# Mutating a minibinder against a Hyphomicrobiales SCP domain-containing protein

Target sequence: MRRALLAATLLTCATTSAFALDVNSFRAQHRLPPLSHSAALAGAAYEHAHSLAKRERLDHDGFKQRVGRLVSGMAAENVSFGCEDQDCAIKQWARSAGHRANMLLKGITSYGIASARGDNGRRYWVLELGN

Starting binder sequence: QSEEEEMEEFMEFLFKLAKEHPDPDDLLISLGIKIVDDDENGDSKAVLTIDVKASKKIMAKIEEYLKRKR

The predicted pose of the binder on its target:
């Protein structure tokens, strides 16, 4: 875990355009169809981001309850601490094989994303993905 | 000690580091989960992942922590 994460992080080089990365521009780079924005998944992301920020924790607590009624059997969640904007969060997830795989799932159709700032001054990001 | 308890201790350690090093570029933490449809046995599969990006000085502290937990 530690060795692989360090190597992947240090070898990533941003040579690309000035445009901010979002989940759909990242999927397009991988020749995948765009996801539809879901107000329901964005609401779930909002609730979890505020819970993480309030508790100053990073976890998936309640994930099945949060999205289980909103999806058709496939769901994923990426969460991050520390990034100040969405571009940073998407790039961090893209660098990690497991987080990247979640964003590139072929069986999903929808997404929602939100963030919240904690009392520690840092942002917590939540991306919900589902079908 | 269970894997869940080890992860909780590690996350507590990381957030302690974040308090001690408030530079936004010093420490970024990500977690991920994926759940796919039940097989015919009725259980969903969960795949979990973690990623940490840190400055050189902070990564050295994380590596020291991981050595002691071995």
């Amino acid at each position: 875990m530690r060795r692989a994460l360090l190597a992947a992080t240090l070898l990533t080089c941003a040579t690309t355009s000035a445009f901010a990365l979002d989940v759909n521009s990242f999927r397009a780079q991988h020749r995948l169809p765009p996801l539809s924005h879901s107000a329901a998944l964005a609401g779930a992301a909002y609730e979890h981001a505020h819970s993480l920020a309030k508790r100053e924790r990073l976890d998936h607590d309640g994930f099945k309850q949060r999205v289980g009624r909103l999806v058709s059997g496939m769901a994923a969640e990426n969460v991050s601490f520390g990034c100040e904007d969405q571009d940073c969060a998407i790039k961090q997830w893209a660098r990690s094989a497991g987080h990247r795989a979640n964003m590139l799932l072929k069986g999903i159709t929808s997404y929602g994303i939100a963030s919240a700032r904690g009392d520690n001054g840092r942002r917590y990001w939540v991306l919900e993905l589902g079908n | 000690q269970s894997e869940e308890e080890e992860m909780e201790e590690f996350m507590e350690f990381l957030f302690k580091l974040a308090k001690e090093h408030p530079d936004p570029d010093d420490l970024l933490i990500s977690l991920g989960i994926k759940i796919v449809d039940d097989d015919e046995n009725g259980d969903s599969k969960a795949v979990l992942t973690i990623d940490v990006k840190a400055s050189k000085k902070i990564m050295a502290k994380i590596e020291e922590y991981l050595k002691r937990k071995r």

All structures and binding outcomes here are computed, not measured.

## 1. L27K/L31K/K34R

How is predicted binding affected by L27K/L31K/K34R? Very negatively, so the starting binder remains the reference for comparison. No reliable complex emerges. Binder Leu31 normally lies against target Leu58, His60 and Val79, a largely nonpolar patch that may resist lysine's charge, though the other mutations could contribute.

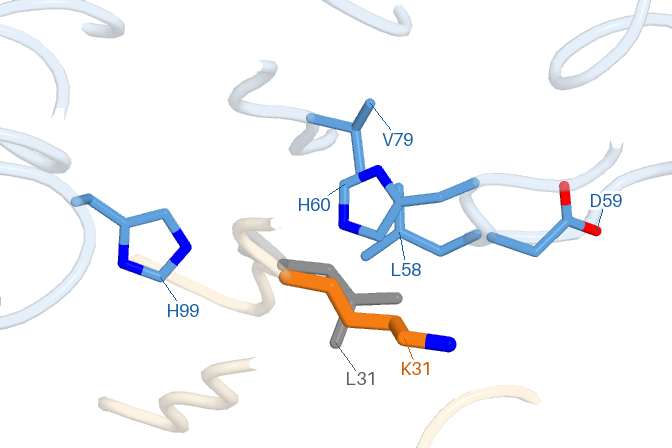
L31K near target Leu58, His60 and Val79, with the old side chain gray, the new one orange and target residues blue. Throughout, dashed lines are the polar contacts of just the one model drawn; the text goes by what most predictions agree on, which may be fewer bonds.

## 2. F15A/I35W

With F15A/I35W, is the modelled complex more or less stable? Much less stable, with no dependable placement. Alanine removes the helix 1 ring that touches target Arg57, Leu58, Phe81 and Tyr124, while tryptophan may crowd Ile35's site beside target Phe63 and Lys64.

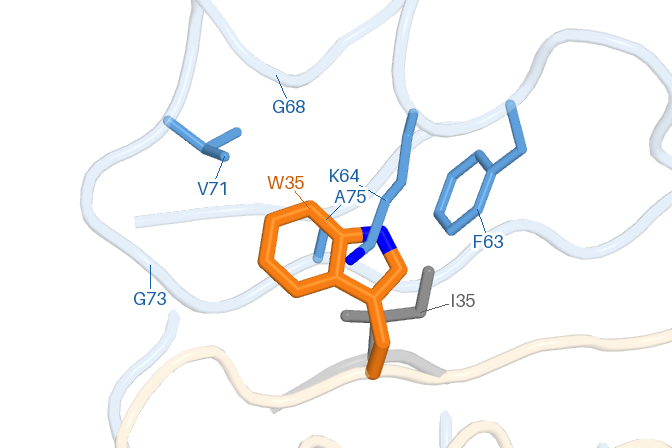
I35W near target Phe63, Lys64 and Ala75.

## 3. D51M/M59F

Does D51M/M59F hurt or help predicted binding? It hurts. Binder Met51 keeps aspartate's contact with target Ser96 and adds Arg95, but cannot complement that arginine's charge. Binder position 59 makes no lasting target contact either way, so any effect there is presumably indirect.

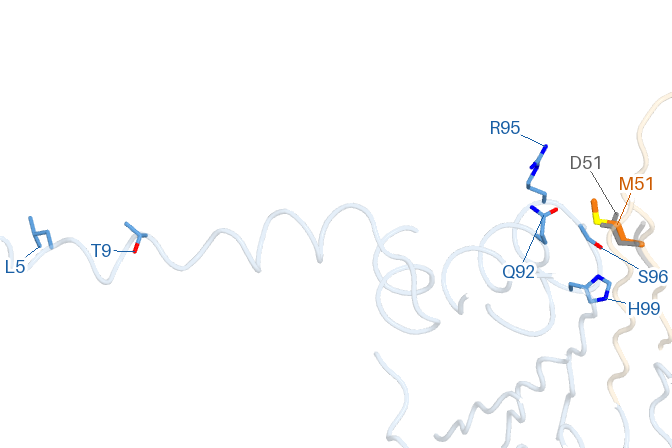
D51M near target Arg95 and Ser96.

## 4. L31P/K34R

After L31P/K34R, is the binder expected to attach better? No, far less well, and its position becomes uncertain. Binder Leu31 pairs its backbone with target Val79, and proline, lacking an amide hydrogen, probably disrupts this strand pairing. K34R's share is unknown.

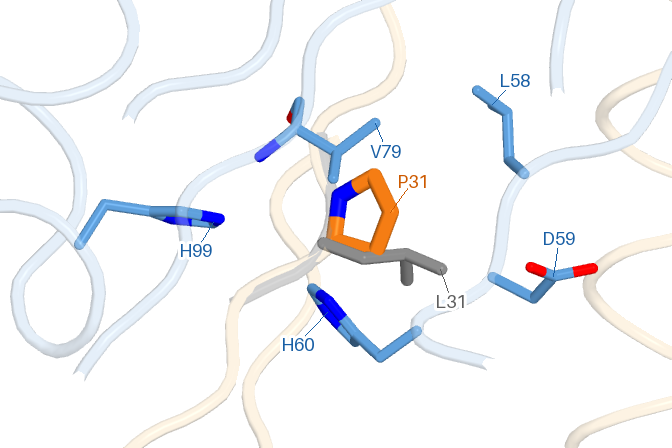
L31P near target His60, Val79 and His99.

## 5. E12L/L31Y

What does E12L/L31Y do to predicted binding? It improves it, and this variant becomes the reference. Binder Leu12 reaches target Arg57, where glutamate made no consistent contact. Tyr31 trades side-chain contact with target Val79 for Asp59, keeps the backbone pairing and adds a backbone hydrogen bond to His60, while binder Ile33 loses its own.

Binder Asp51 also gains a salt bridge with target Arg95. Broader packing may explain the gain, but neither mutation is tested alone.

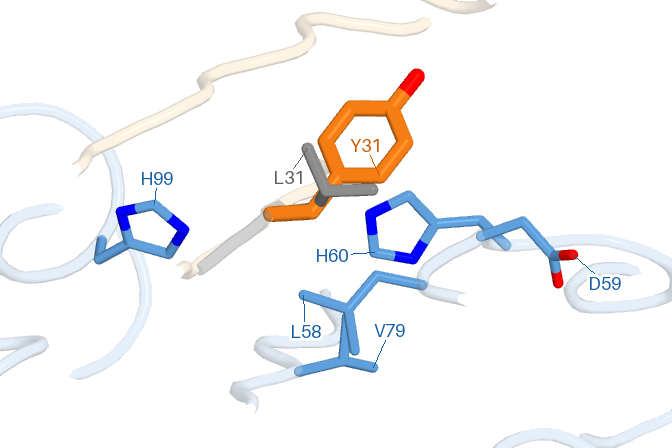
L31Y near target Leu58, Asp59 and His60.

## 6. F15R/I35Y

Would F15R/I35Y make the computed complex more or less stable? Much less stable, with no credible arrangement. Arginine brings positive charge to binder Phe15's site beside target Arg57 and Phe81. Tyrosine, like tryptophan earlier, may be too bulky beside target Phe63.

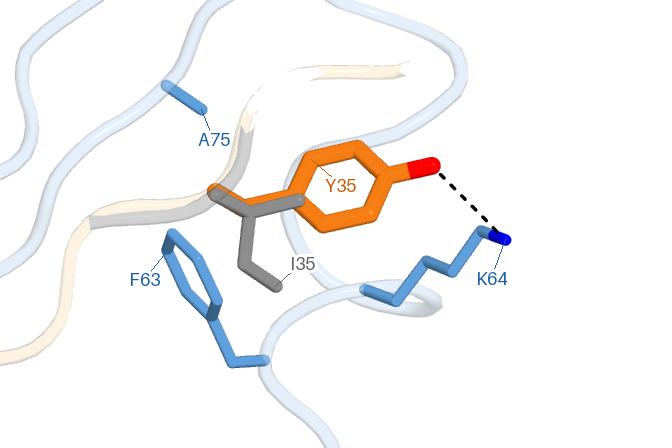
I35Y near target Phe63, Lys64 and Ala75.

## 7. I29L/K34M

Is I29L/K34M predicted to hurt or help binding? It hurts badly. Binder Leu29 keeps the backbone pairing with target Phe81 but loses isoleucine's packing against Leu58 and Phe81, suggesting that branching matters here. Binder position 34 also shifts from target Leu105 to Ala76.

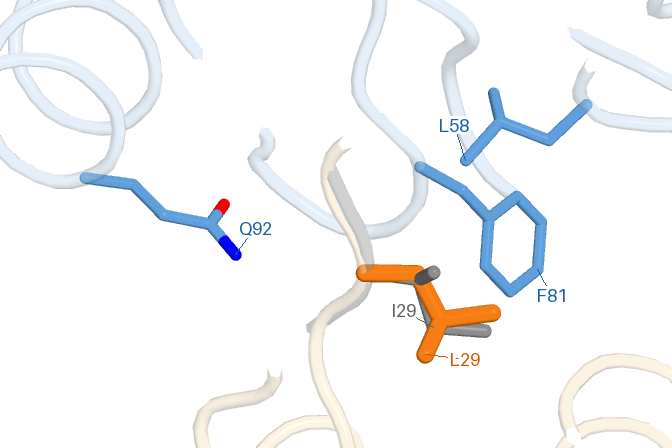
I29L near target Leu58 and Phe81.

## 8. M11K/A18E

Does the modelled binder attach better after M11K/A18E? No, far less well, and it cannot be placed reliably. Binder Met11 touches target Leu58, and Ala18 touches Phe81. Both become charged, which probably suits these hydrophobic partners poorly.

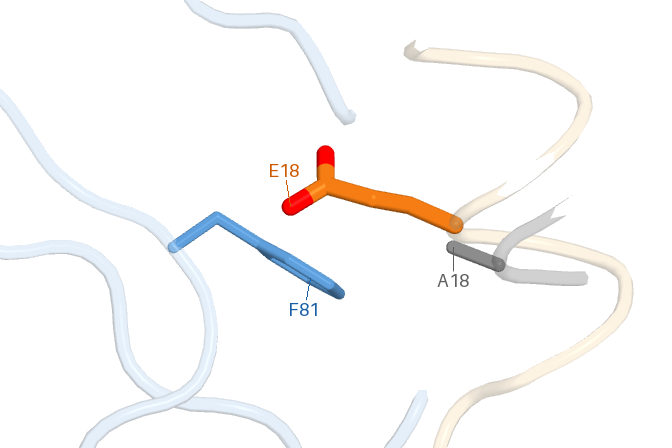
A18E near target Phe81, with the variant laid onto the reference's pose.

## 9. I29L/Y31E/I33L

How does I29L/Y31E/I33L affect computed binding? Negatively. Binder Leu29 again loses its packing, Glu31 gives up target Asp59 and the hydrogen bond to His60, and Leu33 loses packing against Glu77 and the hydrogen bond to Asn102. Strand pairing survives, so poorer side-chain fit is a plausible cause.

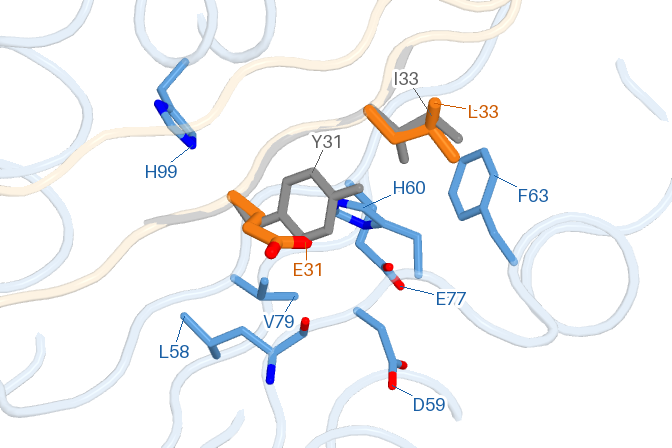
Y31E and I33L near target Asp59, His60, Phe63 and Glu77.

## 10. G32H/I33S/V36L

With G32H/I33S/V36L, is the predicted complex more or less stable? Much less stable, with no trustworthy binding mode. Binder Gly32 hydrogen-bonds to target His60 and His99, perhaps leaving no room for a side chain. Serine removes Ile33's hydrophobic bulk beside target Phe63, while binder Val36 only grazes target Gly73 to begin with.

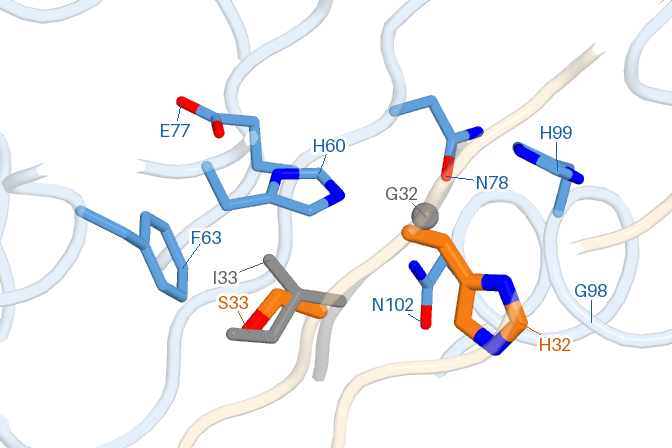
G32H and I33S near target His60, Phe63 and His99.

## 11. F15R/I50V

Does F15R/I50V hurt or help modelled binding? It hurts severely, leaving no convincing complex. Binder Ile50 only brushes target His99, and valine is a conservative replacement. Losing Phe15's ring beside target Leu58, Phe81 and Tyr124 is the likelier cause, consistent with variants 2 and 6.

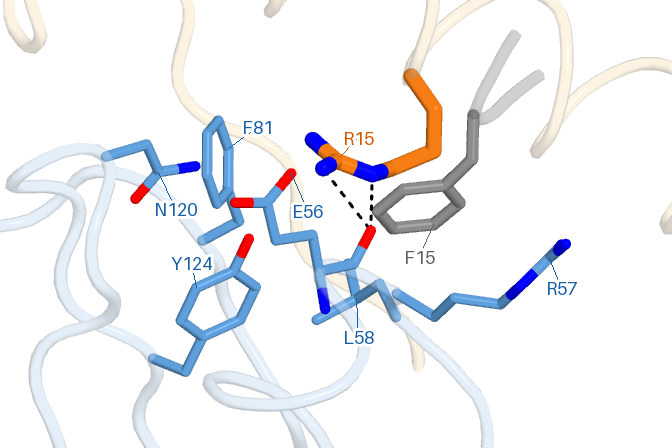
F15R near target Arg57, Leu58, Phe81 and Tyr124.

## 12. M11Y/L12Q

Is attachment expected to be better after M11Y/L12Q? No, far worse, and the binder's placement is unresolved. Tyrosine may be too rigid for Met11's site beside target Leu58, and glutamine makes Leu12's contact with target Arg57 more polar.

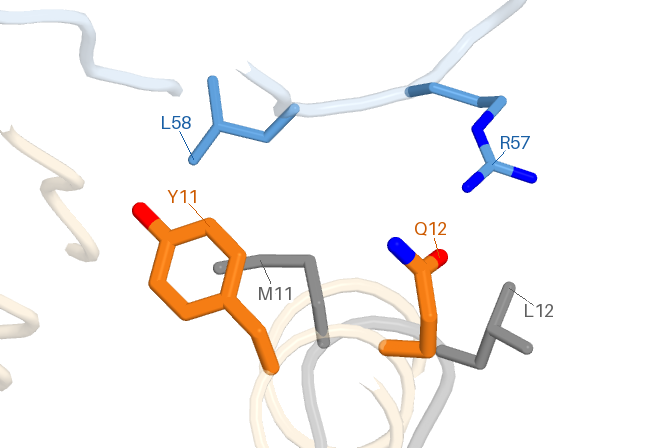
M11Y and L12Q near target Arg57 and Leu58.

## 13. M11L/S30N/T49S

How is modelled binding affected by M11L/S30N/T49S? Positively, and this variant becomes the reference. Where binder Ser30 touches only target His99, Asn30 also lies against Trp93 and hydrogen-bonds to Ser80 and Trp93. Binder Leu11 now only skims target Leu58, and Ser49 keeps Gly98 but loses His99. The longer, polar asparagine is the likeliest source of the gain, though it is not isolated.

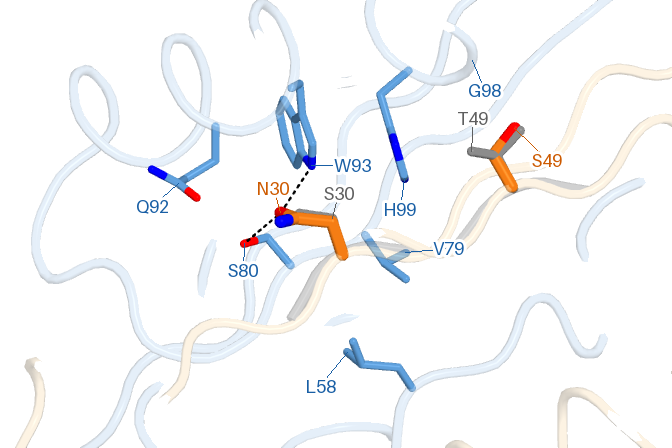
S30N and T49S near target Ser80, Trp93, Gly98 and His99.

## 14. D37P/K53R

Would D37P/K53R leave the predicted complex more or less stable? About equally stable, so the reference stays. Binder Pro37 exchanges contacts with target Leu70 and Gly73, including backbone pairing, for Met74, suggesting this strand end is forgiving. Binder Arg53 loses target Gln92 and, like lysine, leaves positive charge near Arg95.

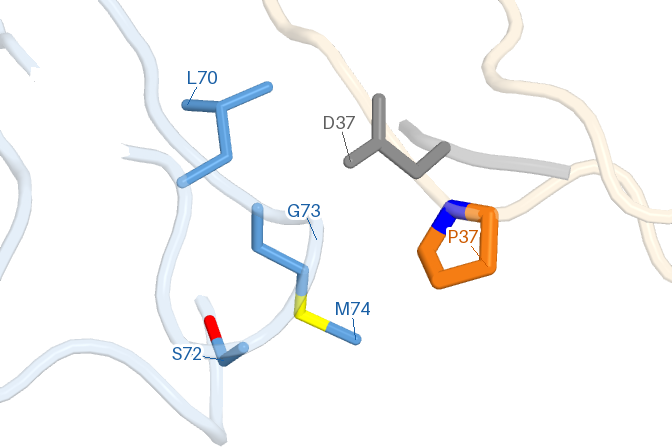
D37P near target Leu70, Gly73 and Met74.

## 15. F15Y/P22Y/Y31M

Is F15Y/P22Y/Y31M expected to hurt or help binding? It hurts greatly. Binder Tyr15 hydrogen-bonds to target Leu58's backbone but loses Glu56, Phe81 and Tyr124, so its hydroxyl may displace the ring. Binder Met31 gains packing against target Val79 but loses the hydrogen bond to His60. Loop position 22 stays marginal beside target Arg122.

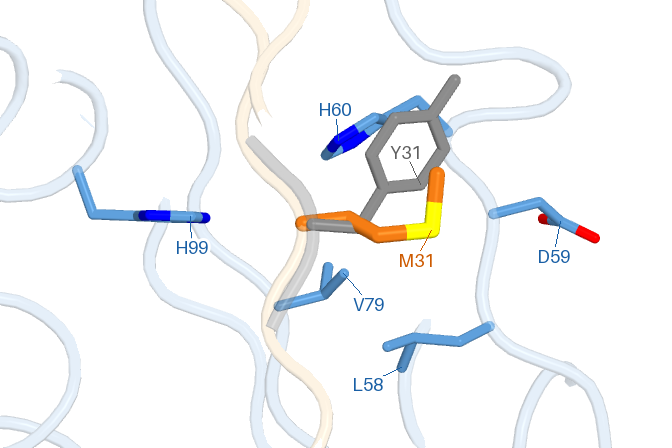
Y31M near target Leu58, His60 and Val79.

## 16. P24Q/I29F/Y31I

After P24Q/I29F/Y31I, does the modelled binder attach better? No, less well. Binder Phe29 retains isoleucine's partners, and loop position 24 still hardly reaches target Arg122. Binder Ile31, like methionine, adds target Val79 packing but drops the His60 hydrogen bond, a possible reason for the decline.

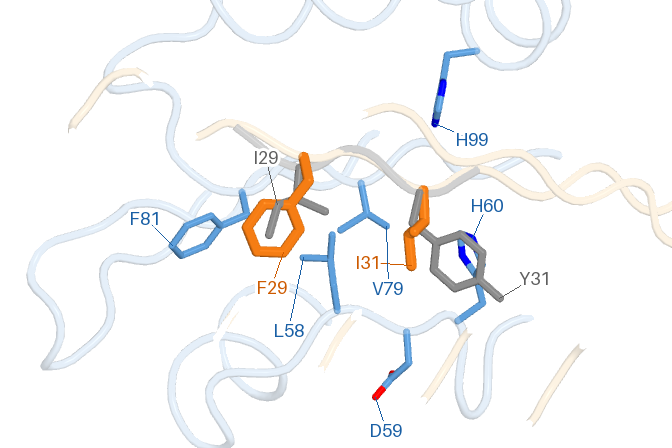
I29F and Y31I near target Leu58, His60, Val79 and Phe81.

## 17. L28I/I35L

How does predicted binding respond to L28I/I35L? Negatively. Binder Ile28 adds target Cys83 to Gly82 and Gln92, and Leu35 keeps Phe63 and Lys64, so these contacts do not explain the decline. Binder Asp37 loses its pairing with target Gly73, but variant 14 tolerates that.

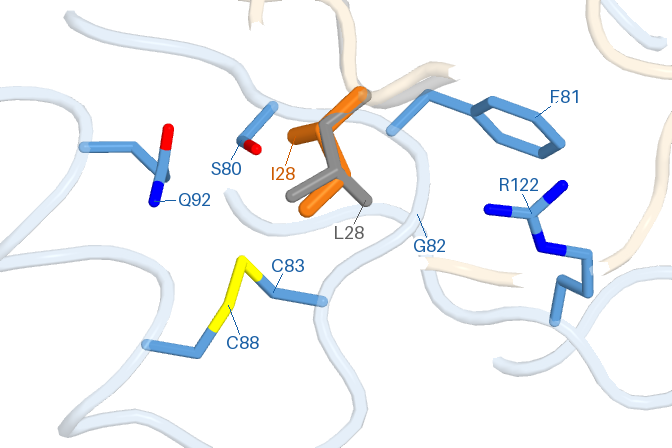
L28I near target Gly82, Cys83 and Gln92.

## What the target wants

The best design is variant 13, which carries M11L/E12L/S30N/L31Y/T49S and is predicted to bind far better than the start, with a confidently modelled interface.

Final sequence: QSEEEEMEEFLLFLFKLAKEHPDPDDLLINYGIKIVDDDENGDSKAVLSIDVKASKKIMAKIEEYLKRKR

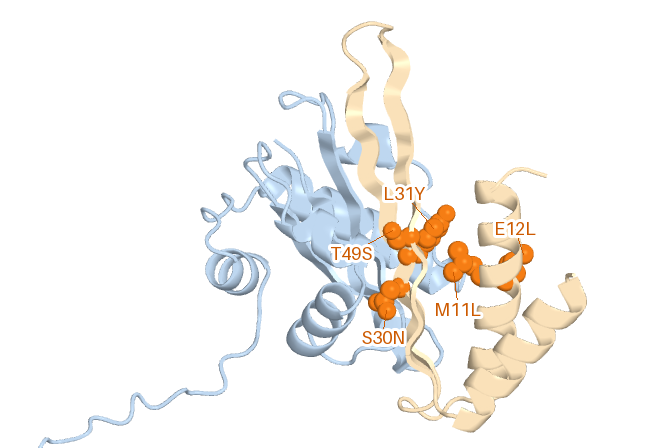
The final complex, with the target pale blue, the binder pale orange and side chains differing from the start as orange spheres.

The predictions favor a binder strand whose residues 29, 31, 33 and 35 pair backbones with target Phe81, Val79, Glu77 and Ala75. Along it, they prefer isoleucine at 29, 33 and 35 against the target's Leu58, Phe81 and Phe63 surface. They also favor asparagine at 30 for hydrogen bonds to target Ser80 and Trp93, tyrosine at 31 beside His60, and glycine at 32.

On the binder's first helix, they favor phenylalanine at 15 and alanine at 18 against target Phe81, with aliphatic residues at 11 and 12. Binder positions 37 and 53 appear more tolerant.

They disfavor charge at binder positions 11, 15, 18 and 31, proline in the middle of the paired strand, and large aromatics at 35. Even swapping isoleucine for leucine may be costly. Because every variant combines mutations, each single-position preference remains an inference.